The nanobody covered a stretch of strand on a GIY-YIG domain-containing protein from Bacteroidota, together with neighbouring loop and helix residues. This surface offered exposed backbone, hydrophobic side chains and several acidic groups.

Target sequence: MPYLVYILYSEKLNRFYVGTTDDAERRLLEHNTAHYQDAYTVKGIPWTIYLTIACTNSEQAYKLERFVKKMKSSVFIQKLKDVPGVLESVLAKI

Starting nanobody: EVQLVESGGGLVQPGGSLRLSCAASGFTIRYYAMSWVRQAPGKGLEWIGRIDFNGNTNYNPSLESLVTISRDNSKNTLYLQMNSLRAEDTATYYCARNLINVPGSRGPGYMGVWGQGTTVTVSS

The predicted pose of the binder on its target:
């Protein structure tokens, strides 16, 4: 069961990818090998892990993933990394 | 349920060495960032270091020469090796699972799950 939200960054596209997983290193490898990816994510290779978030259960992970995707904001993703309290505030809303 | 249980604390003489263990249950440590944190009597929390899910370690610069964090994924156990211990290293030592992990970052980040702690006393 996936308890991690992972966020990848592509320097090539200057864009983020958000997903859920139980193994962030495996998912990073999958993103960078193109065997299991759509055309959009292939354009962004190479991807790097920007951050991961260890949720308490898979329901929280899926809710957090959905919330971050709905925001459609690279600035928001940067705040998750850089600004204390932002992640906790988001977890309280979902 | 997710649990972390530290062990290996006790009384040690100055200059001595000690290895602490942290047994994890309810999750597989290999997929998470894990930290060691300590609290001396009457003081605040001091982050010791972290091992990332890829095995890379990052340490508090003030402690880096004295400590080594490792793990044994087959035993689901995190370790803290401490050397050249001094009276000021007397503290309760906690392991924790990080809430957020930025690979390669320096500094504590946030902890989401804590152990109960094990006490180390460095005394003549």
């Amino acid at each position: 069961m996936p308890y991690l939200v992972y966020i990848l960054y592509s320097e090539k596209l200057n864009r983020f990818y958000v997903g859920t997983t139980d193994d962030a290193e495996r998912r990073l490898l999958e993103h960078n090998t193109a065997h299991y990816q759509d055309a959009y994510t292939v354009k962004g290779i190479p991807w790097t892990i920007y951050l991961t978030i260890a949720c308490t259960n898979s329901e929280q992970a899926y809710k957090l993933e959905r919330f971050v995707k709905k925001m459609k904001s690279s600035v928001f993703i940067q705040k998750l990394k850089d600004v204390p309290g932002v992640l906790e505030s988001v977890l309280a809303k979902i | 349920e997710v649990q972390l249980v530290e062990s290996g604390g006790g009384l040690v003489q100055p200059g001595g060495s000690l290895r602490l263990s942290c047994a994890a249950s309810g999750f597989t440590i290999r997929y998470y960032a894990m930290s060691w944190v300590r609290q001396a009597p009457g003081k605040g929390l001091e982050w010791i270091g972290r091992i990332d899910f890829n095995g890379n370690t990052n340490y508090n610069p003030s402690l880096e020469s004295l400590v080594t964090i490792s793990r044994d994924n087959s035993k689901n156990t995190l370790y803290l090796q401490m050397n050249s211990l001094r009276a000021e290293d007397t503290a309760t030592y906690y392991c924790a699972r990080n809430l957020i992990n930025v690979p390669g970052s320096r500094g504590p980040g946030y902890m989401g799950v804590w152990g109960q702690g094990t006490t180390v006393t460095v005394s003549s």

Numbering runs sequentially along each chain, without an antibody scheme. At the start, CDR3 residues L99 and N101 made backbone hydrogen bonds with target strand residues A54 and T52. CDR1 lay against target L4, D22, D23 and A54, and CDR2 against target E25, I49 and T52. All structures and binding effects were computed, not measured.

## Candidate 1: N101R

Replacement N101R in CDR3 was predicted to weaken binding greatly. N101 had paired its backbone with that of target T52, whereas the variant could not be placed reliably. A long, charged side chain may have been hard to fit beside the strand.

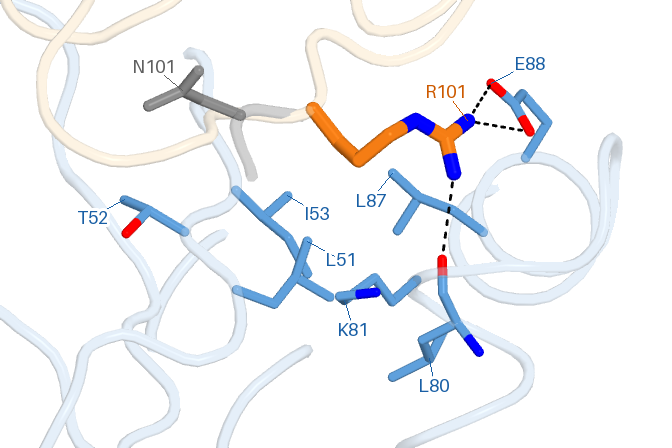
N101R near target L51, T52 and I53, with the old side chain in gray, the new one in orange and target residues in blue. These views use one predicted model apiece and draw its polar contacts as dashes; the description keeps to bonds found in a majority of the models.

## Candidate 2: P103L

With P103L in CDR3, predicted affinity fell sharply. The proline had rested against target I49, and no dependable complex emerged without it. Its rigid ring may have helped shape the loop. The starting design remained the current lead.

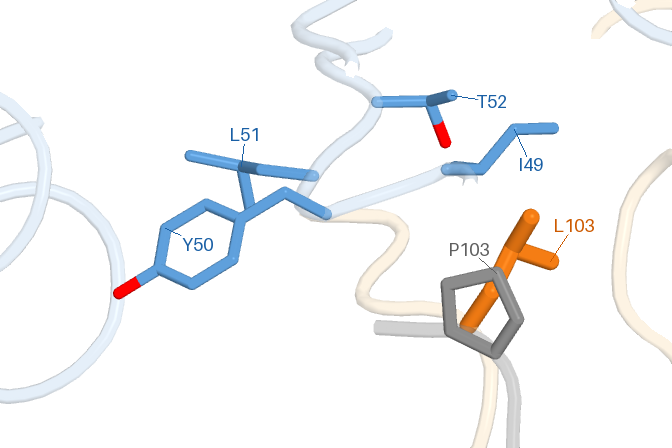
P103L beside target I49, Y50, L51 and T52.

## Candidate 3: Y32N, N101Y, Y110S

Y32N in CDR1, with N101Y and Y110S in CDR3, ranked higher and became the current lead. Y32 had lain against target L4 and A54, while N32 packed against and hydrogen-bonded to target Y3. Y101 kept the backbone bond to target T52. Position 110 traded packing against target P84 for a hydrogen bond to target helix residue E88.

Binder R97 gained contact with target Y3 and A54, and binder L99 with target E88. Binder R30 lost its salt bridge to target D23, and binder F53 its contact with target I49. Smaller polar residues at 32 and 110 may have let the loops settle closer, but this candidate could not separate the three effects.

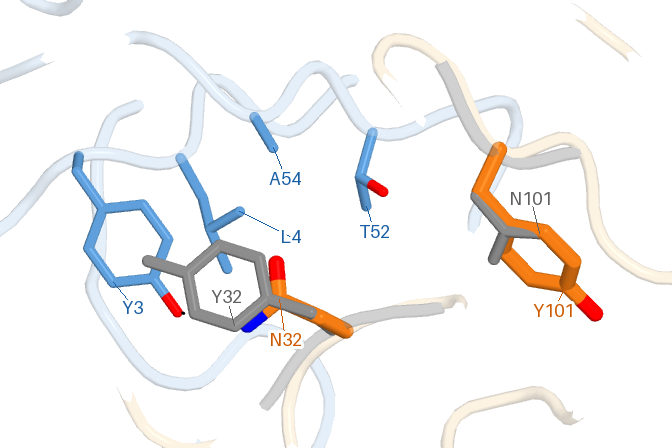
Y32N and N101Y with target Y3, L4, T52 and A54.

## Candidate 4: P103L

On the new lead, P103L ranked far lower. Proline had still been touching target I49, and the leucine variant again lacked a credible placement. The preference for proline thus held in both backgrounds.

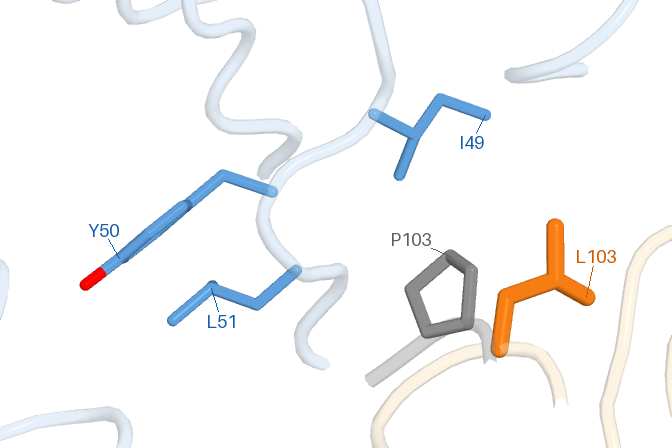
P103L overlaid on the earlier design's pose, near target I49, Y50 and L51.

## Candidate 5: Y31V, N54Y, Y101L

Combining Y31V, N54Y and Y101L, one in each CDR, made the modelled interaction much weaker. Y31 had leaned on target D23, N54 had only grazed target E25, and Y101 had bonded to the backbone of target T52. The new geometry was too uncertain to show which replacement mattered.

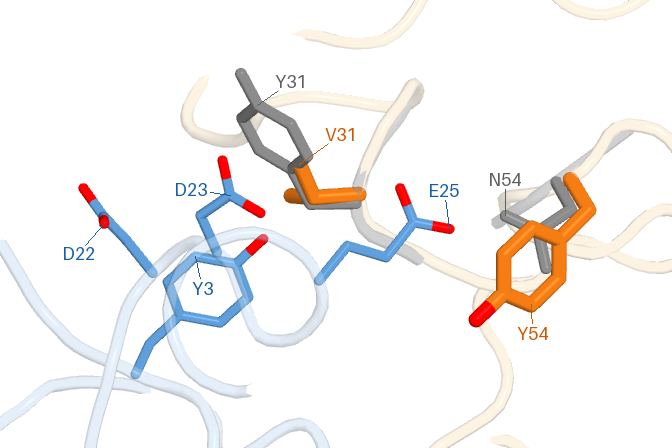
Y31V and N54Y overlaid on the earlier pose, near target Y3, D22, D23 and E25.

## Candidate 6: F27Y, V102Y, S110T

For F27Y in CDR1 plus V102Y and S110T in CDR3, predicted affinity was lower. Position 27 stayed at the fringe of target Y3. Y102 kept valine's contact with target K81 and added target L51, but T110 lost the hydrogen bond to target E88.

Binder Y31 gained a hydrogen bond to target D23, and binder F53 regained target I49, while binder R97 and L99 lost their packing against target Y3 and E88, respectively. The gains apparently did not offset the losses.

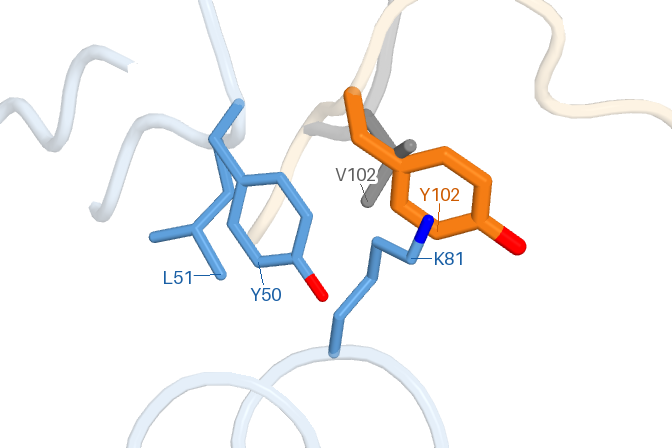
V102Y beside target Y50, L51 and K81.

## Candidate 7: R97N

R97N, at the base of CDR3, was predicted to weaken binding. Arginine had stretched along target Y3 and A54 and hydrogen-bonded to the backbone of target C55. Asparagine only brushed target A54, probably for lack of reach. New contacts from binder Y31 to target D22 and binder F53 to target A24 did not compensate.

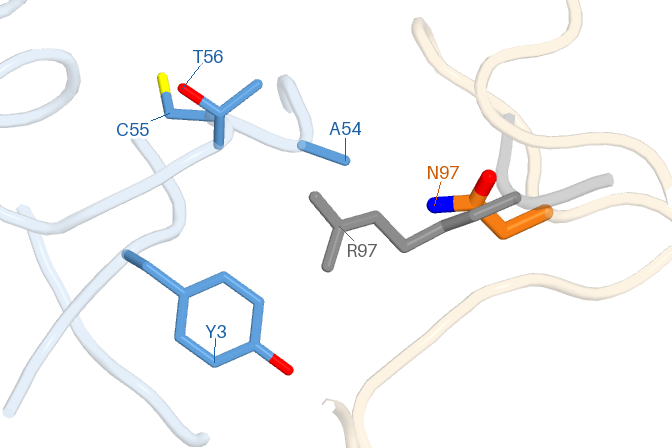
R97N with target Y3, A54, C55 and T56.

## Candidate 8: N32D

After N32D in CDR1, predicted affinity fell steeply. The hydrogen bond and packing with target Y3 gave way to faint contact with target L4 and A54. Binder L99 also lost target L91, although binder F53 picked up target I49. Aspartate matches asparagine in size, so its negative charge or missing amide donor was the likely cause.

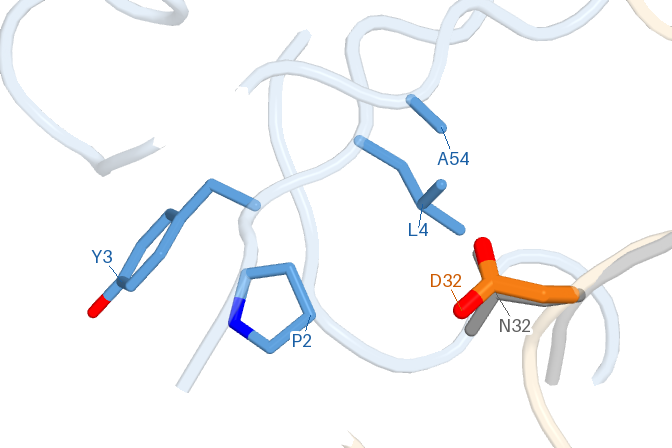
N32D among target P2, Y3, L4 and A54.

## Candidate 9: F53K, L99M, Y101M

The candidate carrying F53K in CDR2 with L99M and Y101M in CDR3 ranked far lower. F53 had covered target E25 and T52. L99 had nestled against target L87, E88 and L91, and both it and Y101 had bonded to the strand backbone. Flexible replacements may have packed less snugly, but there was no trustworthy structure to check.

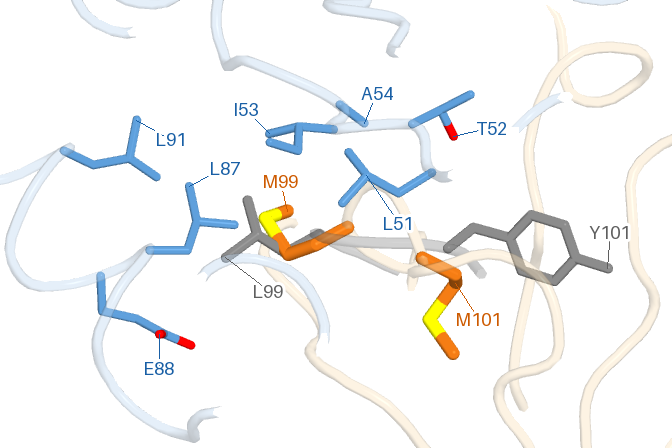
L99M and Y101M overlaid on the earlier pose, near target T52, A54, L87 and L91.

## Candidate 10: R30W, F53E, Y101L

Together, R30W, F53E and Y101L were predicted to weaken binding severely, and the complex was left poorly defined. R30 in CDR1 had formed a salt bridge with target E25, which binder F53 also touched. Removing a positive charge and adding a negative one there plausibly hurt, though the change opposite target T52 could also have contributed.

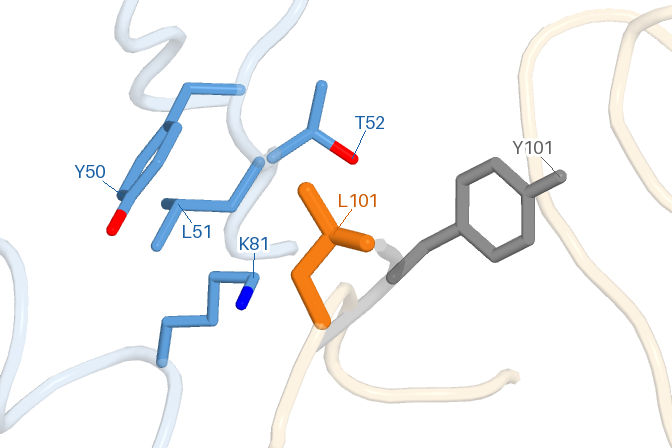
Y101L overlaid on the earlier pose, near target Y50, L51, T52 and K81.

## Candidate 11: Y31F

With Y31F in CDR1, predicted affinity rose, and this candidate became the current lead. Both rings lay against target loop residue D23, so the tyrosine hydroxyl appeared dispensable. The unchanged contacts did not explain the gain.

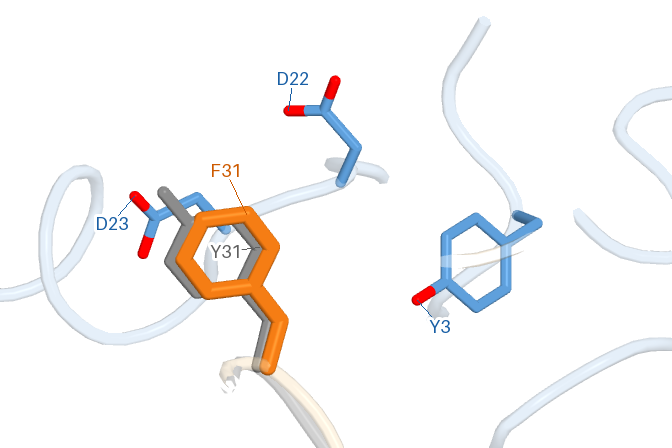
Y31F beside target Y3, D22 and D23.

## Candidate 12: T28L, Y101Q, S110R

T28L in CDR1, joined by Y101Q and S110R in CDR3, made the modelled interaction weaker. Position 28 still only skimmed target Y3. Q101 kept the backbone pairing with target T52 and added a hydrogen bond to that residue. R110 replaced serine's hydrogen bond to target E88 with a salt bridge and bonded to the backbone of target L80.

However, binder R30 lost its salt bridge to target E25, and binder N32 its packing against target Y3. These CDR1 losses may have outweighed the new polar contacts.

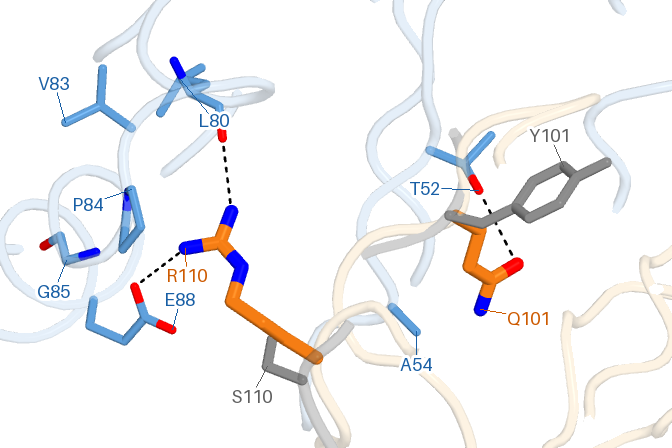
S110R and Y101Q with target T52, L80, P84 and E88.

## Candidate 13: F31L, N32Y, S110F

For F31L, N32Y and S110F, predicted affinity was much lower. The replaced residues had engaged target D23, Y3 and E88, respectively, and no convincing arrangement took their place. Bulky rings at 32 and 110 may have disrupted the hydrogen bonds there, but losing the ring at 31 was another possible cause.

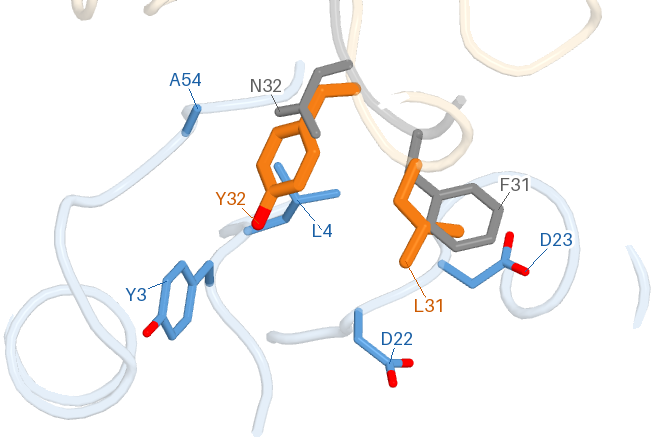
N32Y and F31L with target Y3, L4, D23 and A54.

## Candidate 14: Y101R

Y101R in CDR3 ranked far below the current lead. Tyrosine had maintained the backbone bond to target T52, while arginine again left the binding mode unresolved. Since a large ring fitted here, charge or shape seemed a likelier problem than size alone.

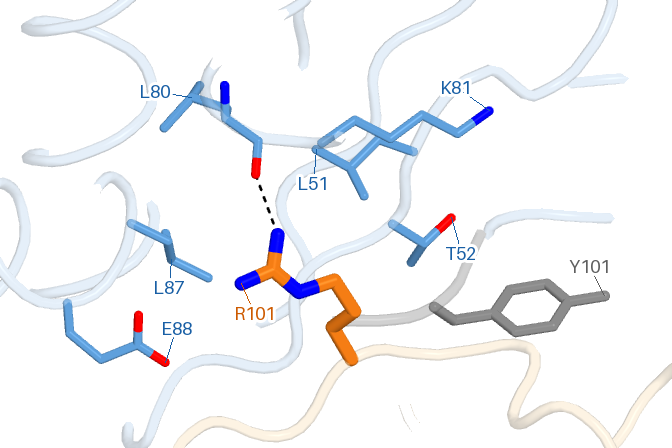
Y101R near target L51, T52, K81 and E88.

## Candidate 15: N98T

When N98T was introduced in CDR3, the modelled interaction got much weaker. N98 had scarcely reached target A54, and the variant had no reliable placement, so direct contacts offered little explanation. Branched threonine may have distorted the backbone between binder R97 and L99.

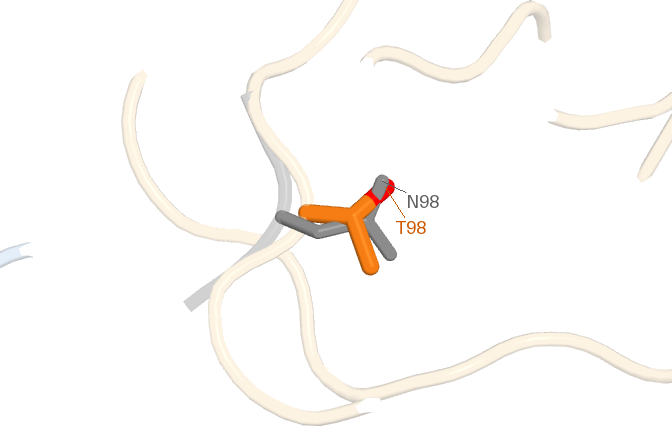
N98T overlaid on the earlier pose, with no target residue close enough to draw.

## Candidate 16: R30Y, I100L, Y101P

R30Y in CDR1, with I100L and Y101P in CDR3, brought a large fall in predicted affinity. R30 had paired with target E25, I100 had packed against target L51 and L87, and Y101 had bonded to target T52. The new contacts were uncertain. Proline lacks a backbone NH and could have broken the strand pairing, although it was not tested alone.

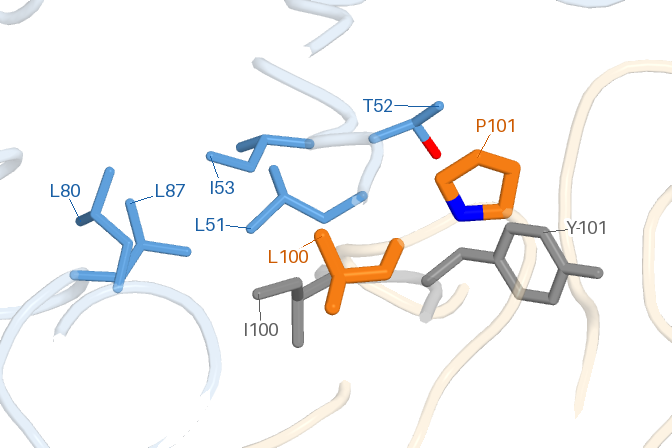
I100L and Y101P overlaid on the earlier pose, near target L51, T52, I53 and L87.

## Candidate 17: S110N

S110N in CDR3 ranked lower. Asparagine hydrogen-bonded to target E88 just as serine had, so the contacts did not account for the difference. The smaller serine may simply have fitted more easily.

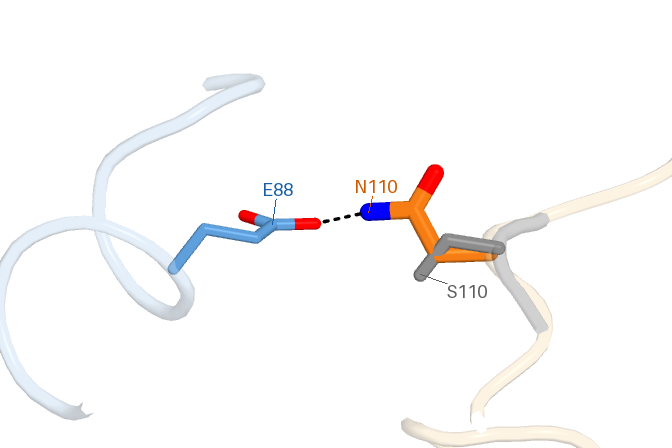
S110N beside target E88.

## Candidate 18: S110Y

S110Y, which restored the starting residue, was predicted to weaken binding greatly. The hydrogen bond to target E88 disappeared, and the ring made only glancing contact with target P84 and E88. Binder I100 gained target I53 without rescuing the result. This isolated reversal suggested that Y110S had contributed to the gain in candidate 3.

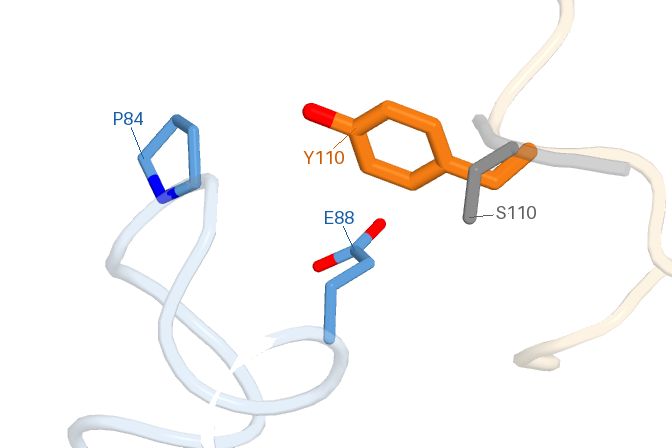
S110Y beside target P84 and E88.

## The final lead

Candidate 11 was the best overall, carrying Y31F, Y32N, N101Y and Y110S. It ranked far higher than the starting design, and its interface was predicted with moderate confidence.

Final sequence: EVQLVESGGGLVQPGGSLRLSCAASGFTIRFNAMSWVRQAPGKGLEWIGRIDFNGNTNYNPSLESLVTISRDNSKNTLYLQMNSLRAEDTATYYCARNLIYVPGSRGPGSMGVWGQGTTVTVSS

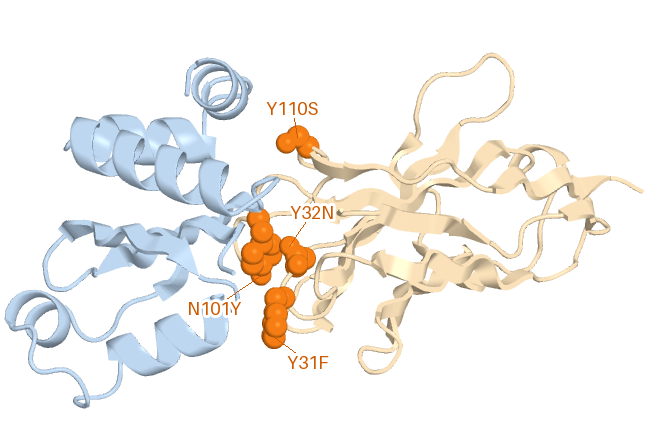
The whole final complex, with the target in pale blue, the binder in pale orange and side chains that differ from the start as orange spheres.

The predictions favored a CDR3 that paired its backbone at 99 and 101 with target A54 and T52. Around that pairing, hydrophobic L99, I100 and V102 covered target L51, K81, L87 and L91, although their replacements were tested only in combinations. The loop did best with a long arginine at 97, asparagine at 98, tyrosine at 101, proline at 103 and a small serine at 110 facing target E88.

In CDR1, the predictions preferred phenylalanine at 31 against target D23 and neutral asparagine at 32 against target Y3. Positively charged R30 and aromatic F53 of the binder were retained beside target E25.

The clearest replacements to avoid were arginine at 101, aspartate at 32, threonine at 98, leucine at 103 and tyrosine at 110. Extra local contacts did not by themselves ensure higher predicted affinity, which was greatest with CDR1 and CDR3 engaged together.